The target was very short patch repair endonuclease, a bacterial enzyme that nicks DNA at T:G mismatches.

Target sequence: MVDTLTPAQRSERMSRIRSNNTKPEVALRKALHRLGFRFRLQGRRLVGKPDIVLPKHRTVIFVHGCFWHRHAGCKIATMPKSNTEFWAAKFRRNVARDASVIEQLQSAGWYVFVAWECDLGSPAKVAATADGIASAIRARAS

Starting nanobody: QVQLVESGGGLVQVGGSLRLSCVVSGSVSSMTLMGWYRQAPGKRREMVADILSDGNADYAGSVKGRFTISRDNAKKTSYLQMNNVKPEDTGVYYCRLLAFQLYWGQGTQVTVSS

In silico complex, binder last:
Amino acid sequence: MVDTLTPAQRSERMSRIRSNNTKPEVALRKALHRLGFRFRLQGRRLVGKPDIVLPKHRTVIFVHGCFWHRHAGCKIATMPKSNTEFWAAKFRRNVARDASVIEQLQSAGWYVFVAWECDLGSPAKVAATADGIASAIRARAS
Amino acid sequence: QVQLVESGGGLVQVGGSLRLSCVVSGSVSSMTLMGWYRQAPGKRREMVADILSDGNADYAGSVKGRFTISRDNAKKTSYLQMNNVKPEDTGVYYCRLLAFQLYWGQGTQVTVSS
């Protein structure tokens, strides 16, 4: 009887431990705040519990880990070589949940953005991500 | 902006084959999951098959062994090869893309005749 975590499972647990107070999430919020956006804690009452909610703009932002949410074409989104059926099932559940959450939010009139962890890995990348989100929101307001 | 364009629908005889294609046009940064859904008259839209960017595919039980989904990431295209079709495969087939948002195609009719 063997009950061990794979390297990928251990990485995922460490990522989840950091997600509630992670630097990327906080950095993105600060960048959006500097651009004049104000956010609220209303995300805990919305489906999927979005990381950032911009009520004035009817917009939500998810900060997605690339491995867990299967960022296409990303080096971080590796496929574990052991326990392949377990990982395939786990990833499919995560992606299916993402699709369901996004569809429900869109149906309720919310705009949804995903910010990938790999696009939040430096102050320059965070600023560019925030600028892109701001531009998209402002373009829709016209 | 982002559009999903289906092609390849039409009339096919029971036991025959048909290949559906869905091309994603427009600027999209990530195509995590591509899929095919279908809706018969008076029924709810149901999943037929989907495929992750790494080629991992899943199928509804009713089509396993008869249908094959594939994707060409460079061409931003998914394919549904429908073999040994049955009357219950009749319906409108919709392409779906999960990227930073969820996108649907307009649908293409597949009619299986005896």

The site comprised the target's helical face from A88 to Q106, the stretch from H69 to M79 (mostly loop), and strand residues from Y111 to W116. Numbering runs sequentially along each chain, without an antibody scheme. All structures were predicted, and every verdict on binding was computed from them rather than measured. Each candidate was built on the reference, the best design so far, and its substitutions were kept only if it outperformed that design.

N56D, in CDR2, scored level with the starting design and was not kept. Aspartate preserved a backbone hydrogen bond to target R92 and turned asparagine's other hydrogen bond with it into a salt bridge. The added charge apparently offered little, perhaps because binder D50 and D58 already paired with that arginine.

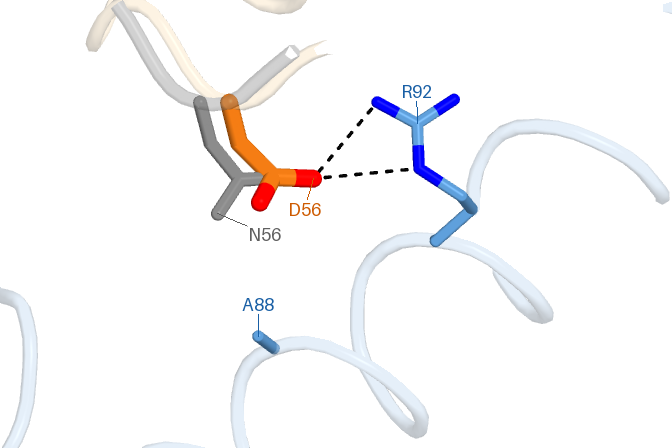
N56D beside target A88 and R92, with the old side chain gray, the new one orange and target residues blue. Only one of the repeated predictions is pictured each time, with dashes for its possible hydrogen bonds; a bond that most other predictions lack is treated as absent in the text.

T32Y, in CDR1, brought a large predicted loss. Threonine had rested against target R70 and V95, whereas the tyrosine version could not be placed reliably on the target. The ring was probably too big for that space.

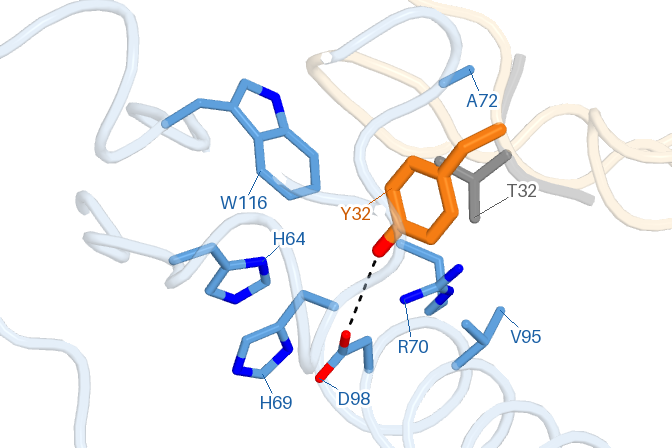
T32Y among target H69, R70, V95 and W116.

S53K, D54T and R96A together scored below the reference. In CDR2, lysine only grazed target A72, where serine had sat snugly, and position 54 lost its faint contact with target M79. In CDR3, position 96 stopped brushing target A99. Some packing appeared elsewhere, but binder N56 lost its hydrogen bonds to target R92. No single substitution could be blamed.

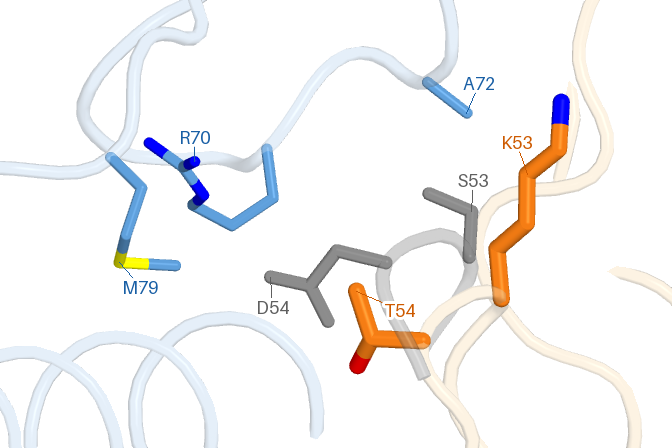
S53K and D54T near target R70, A72 and M79.

For S30I, in CDR1, the predicted effect was strongly negative. Serine had lightly touched target H71, A72 and W116, and with isoleucine no dependable arrangement emerged. This spot may need a small, polar side chain.

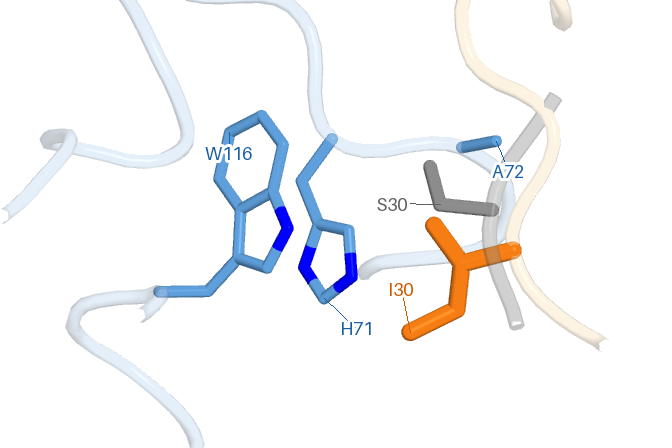
S30I beside target H71, A72 and W116.

L52F, in CDR2, underperformed in silico. Leucine had made a hydrophobic contact with target V95, while phenylalanine left the binder's placement uncertain. Both are nonpolar, so the rigid ring's shape was the likelier problem.

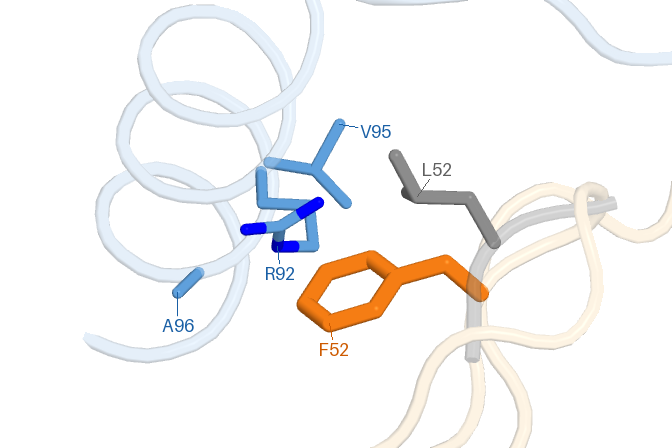
L52F near target R92, V95 and A96.

D54Y produced a predicted gain and became the reference. Aspartate had hardly reached target M79, but tyrosine settled against it. An aromatic ring plausibly suited methionine's greasy, sulfur-containing side chain better than a carboxylate did.

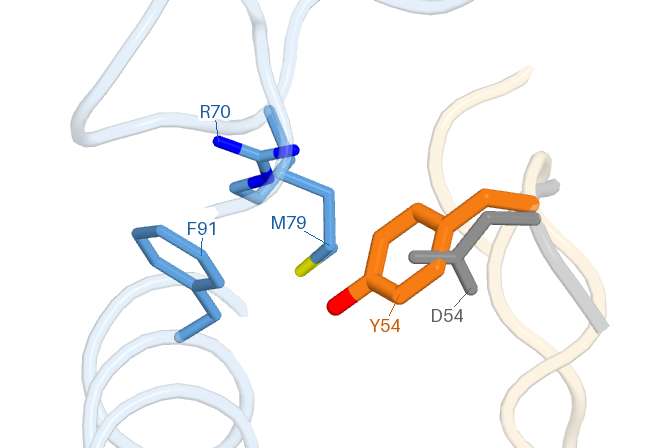
D54Y with target R70, M79 and F91.

M31W, in CDR1, scored far below the new reference. Either side chain merely skimmed target A72. However, the neighboring binder T32 lost a hydrogen bond to the backbone of target R70, while binder Q101 gained one to that of target V112. The bulky indole may have displaced CDR1.

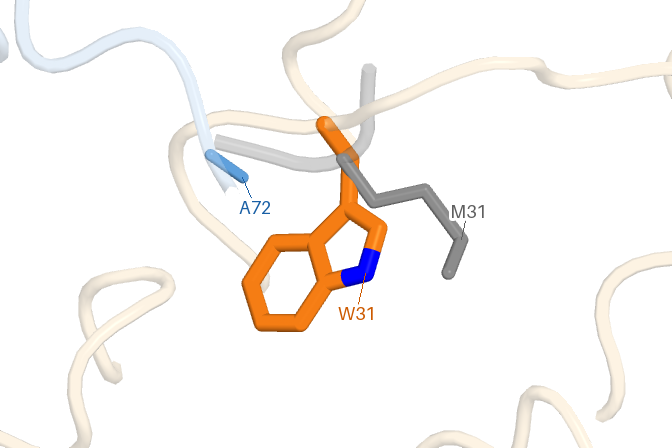
M31W next to target A72.

The candidate combining L52M, S53F and L102I outperformed the reference in silico, and all three were carried forward. Methionine kept leucine's contacts with target R92 and V95 and also reached target R70 and F91, perhaps by flexing where a ring could not. Phenylalanine extended position 53's contact from target A72 to G73. In CDR3, binder I102 stayed against target E103, added target A99 and formed a backbone hydrogen bond to target Q106. Their individual contributions could not be separated.

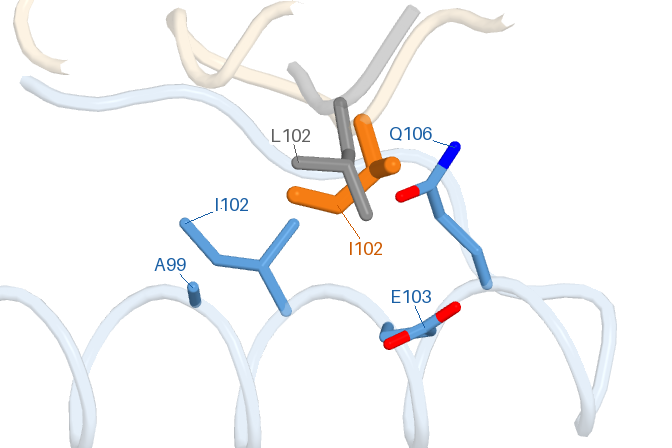
Binder L102I among target A99, I102, E103 and Q106.

L98Y, in CDR3, caused a steep predicted loss. Leucine had leaned on target A99, and tyrosine spread across target V95, D98, A99 and I102. Yet binder S30 lost its packing against target W116, as did binder Q101 against target Q106. Broader local contact seemed to come at the expense of the surrounding fit.

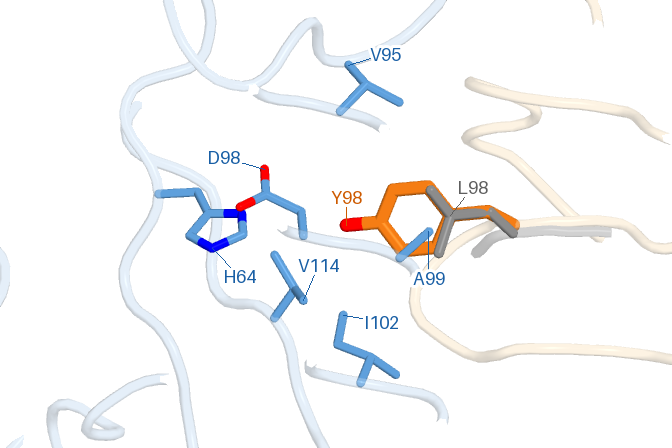
L98Y facing target V95, D98, A99 and I102.

L98I also scored far below the reference. Isoleucine met target V95 instead of A99, binder S30 again drew away from target W116, and binder I102 lost its hydrogen bond to target Q106. Since even an isomer could not replace it, leucine's particular shape appeared to matter.

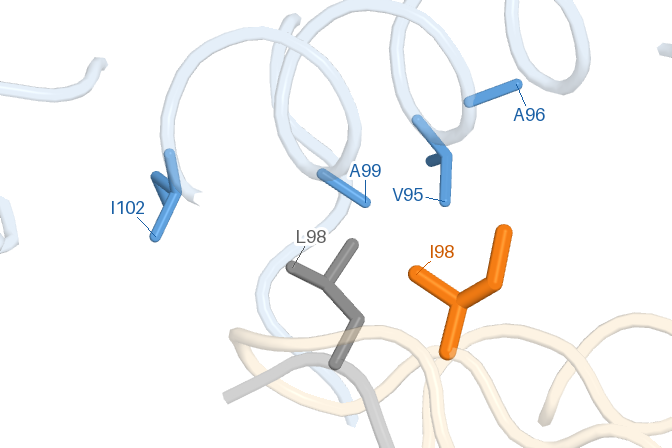
L98I facing target V95, A96, A99 and I102.

The predicted effect of F53W was positive, and this candidate became the reference. Tryptophan retained phenylalanine's contacts with target A72 and G73, added target H71 and hydrogen-bonded to the backbone of target R70. An indole offers both a wider face and an NH donor, which probably outweighed binder M52's lost contacts with target F91 and R92 and binder S30's lost hydrogen bond to target A72.

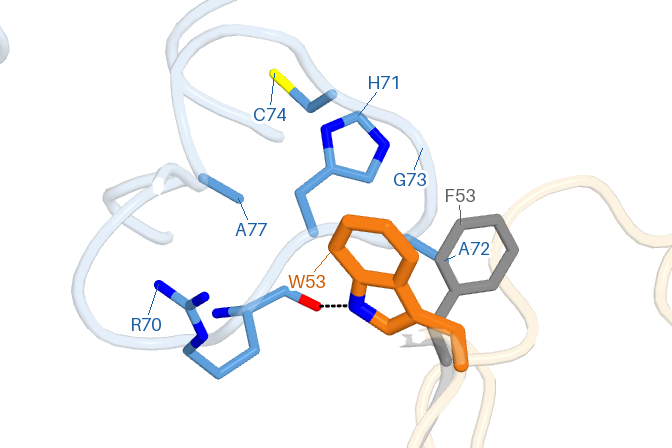
F53W along target R70, H71, A72 and G73.

Made together, L33F, N56Y and F100L underperformed in silico. In CDR1, position 33 widened its contact from target V95 to include R92 and A96. Tyrosine lay against target A88, A89 and R92 but lacked asparagine's hydrogen bonds. In CDR3, leucine only brushed target V114, where phenylalanine had packed. Trading polar bonds for bulk may have hurt, though the cause was not isolated.

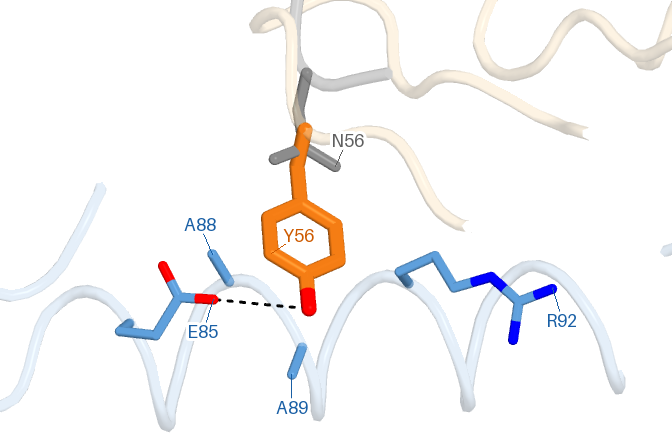
N56Y near target E85, A88, A89 and R92.

With L33T, F100Y and I102S, the predicted effect was sharply negative. The replaced residues had covered target V95, V114 and the target helix around A99 and E103, respectively, and the candidate had no trustworthy placement. Each substitution added a hydroxyl, so together they may have eroded the hydrophobic contact surface.

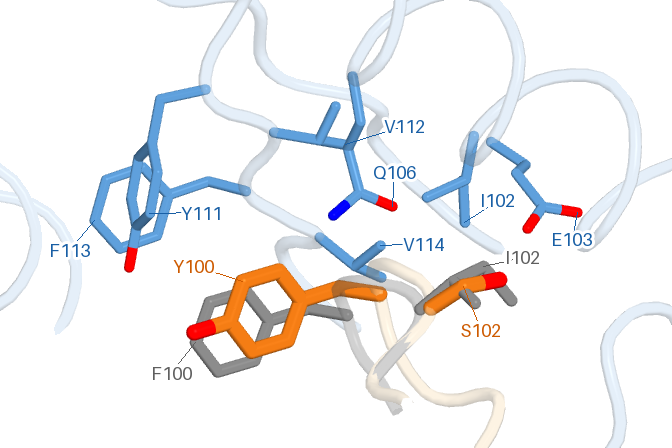
Binder F100Y and I102S, laid onto the reference's pose, near target I102, E103, Q106 and V114.

D50S, in CDR2, scored below the reference. Aspartate's salt bridge with target R92 vanished, and serine found no lasting partner. Binder N56 also lost its hydrogen bonds to that arginine, suggesting that the salt bridge had held it in position.

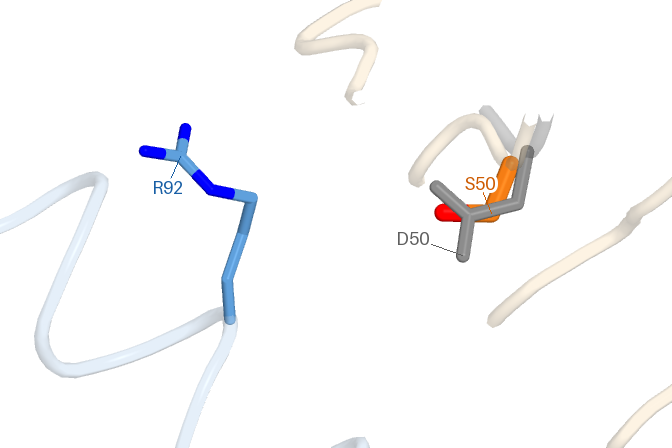
D50S opposite target R92.

M31F, T32G and N56T jointly gave a large predicted loss. The original residues had supplied, respectively, a light touch on target A72, a hydrogen bond and packing at target R70, and hydrogen bonds to target R92. The new complex was too uncertain to interpret. Glycine may have loosened CDR1, but any of the three could have been responsible.

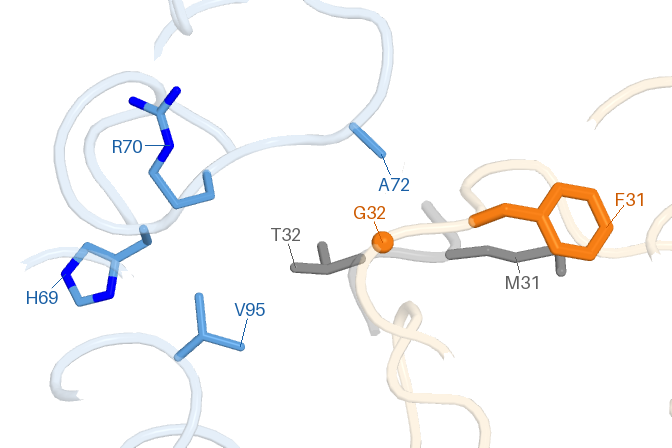
T32G and M31F near target H69, R70, A72 and V95.

F100G scored above the reference and was kept. Phenylalanine had pressed against target V114, whereas glycine only skirted target I102, V112 and V114. Binder S30 regained its hydrogen bond to the backbone of target A72, while binder Q101 lost its packing against target Q106. These contacts did not clearly explain the gain, though glycine may have let CDR3 relax.

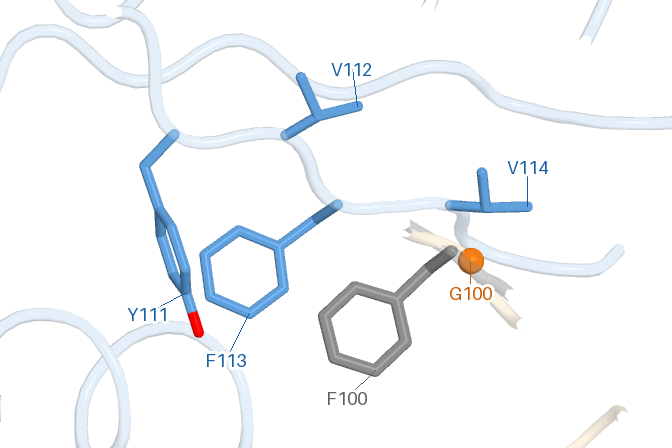
F100G beside target Y111, V112, F113 and V114.

T32Y, tried on this reference, again underperformed badly in silico. Threonine had nestled against target R70 and V95 and hydrogen-bonded to the arginine's backbone, and tyrosine once more left no convincing complex. The same result in two backgrounds pointed to a local limit on size.

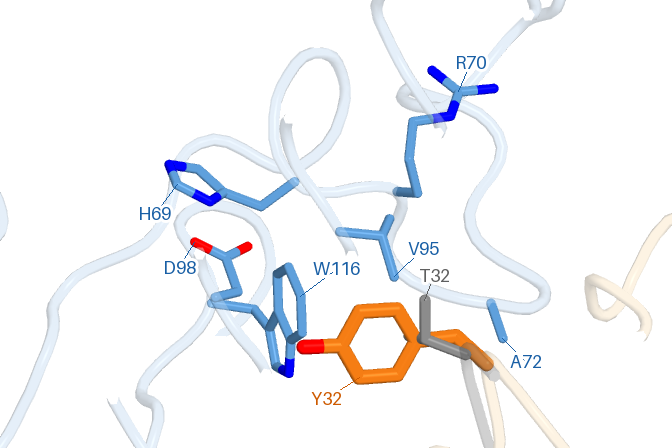
T32Y among target R70, A72, V95 and D98.

The best design overall carried L52M, S53W, D54Y, F100G and L102I. It scored far above the start, and its interface was predicted with confidence.

Final sequence: QVQLVESGGGLVQVGGSLRLSCVVSGSVSSMTLMGWYRQAPGKRREMVADIMWYGNADYAGSVKGRFTISRDNAKKTSYLQMNNVKPEDTGVYYCRLLAGQIYWGQGTQVTVSS

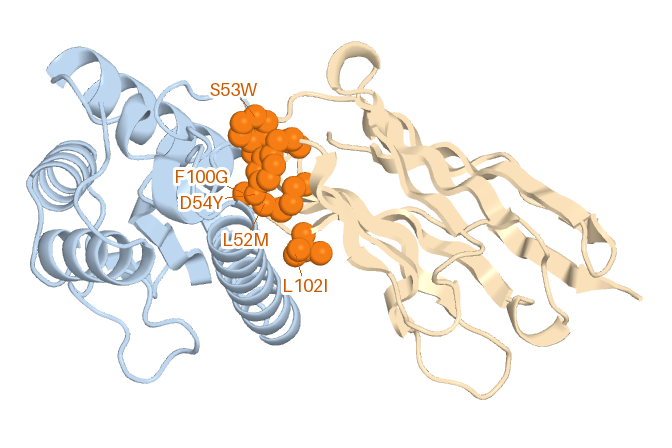
The whole final complex, with the target pale blue, the binder pale orange and side chains that differ from the start as orange spheres.

Taken together, the predictions favored aromatic CDR2 residues against the target's loop: tryptophan at binder position 53 along target R70 to G73, and tyrosine at 54 against target M79. Along the helix they favored medium-sized nonpolar side chains, with binder L33 and M52 on target V95 and binder L98 and I102 on target A99, although M52 and I102 were only introduced as part of a group. Polar contacts completed the interface. Binder D50 and N56 held target R92, with aspartate serving about as well at 56, while binder R96 and W104 engaged target E103 and binder Q101 bonded to target Y111.

Elsewhere the predictions favored small binder residues: serine at 30, threonine at 32 and glycine at 100. They argued against added bulk at 30 to 32, phenylalanine at 52, removing the acid at 50 and replacing the leucine at 98, even with a side chain that touched more of the target.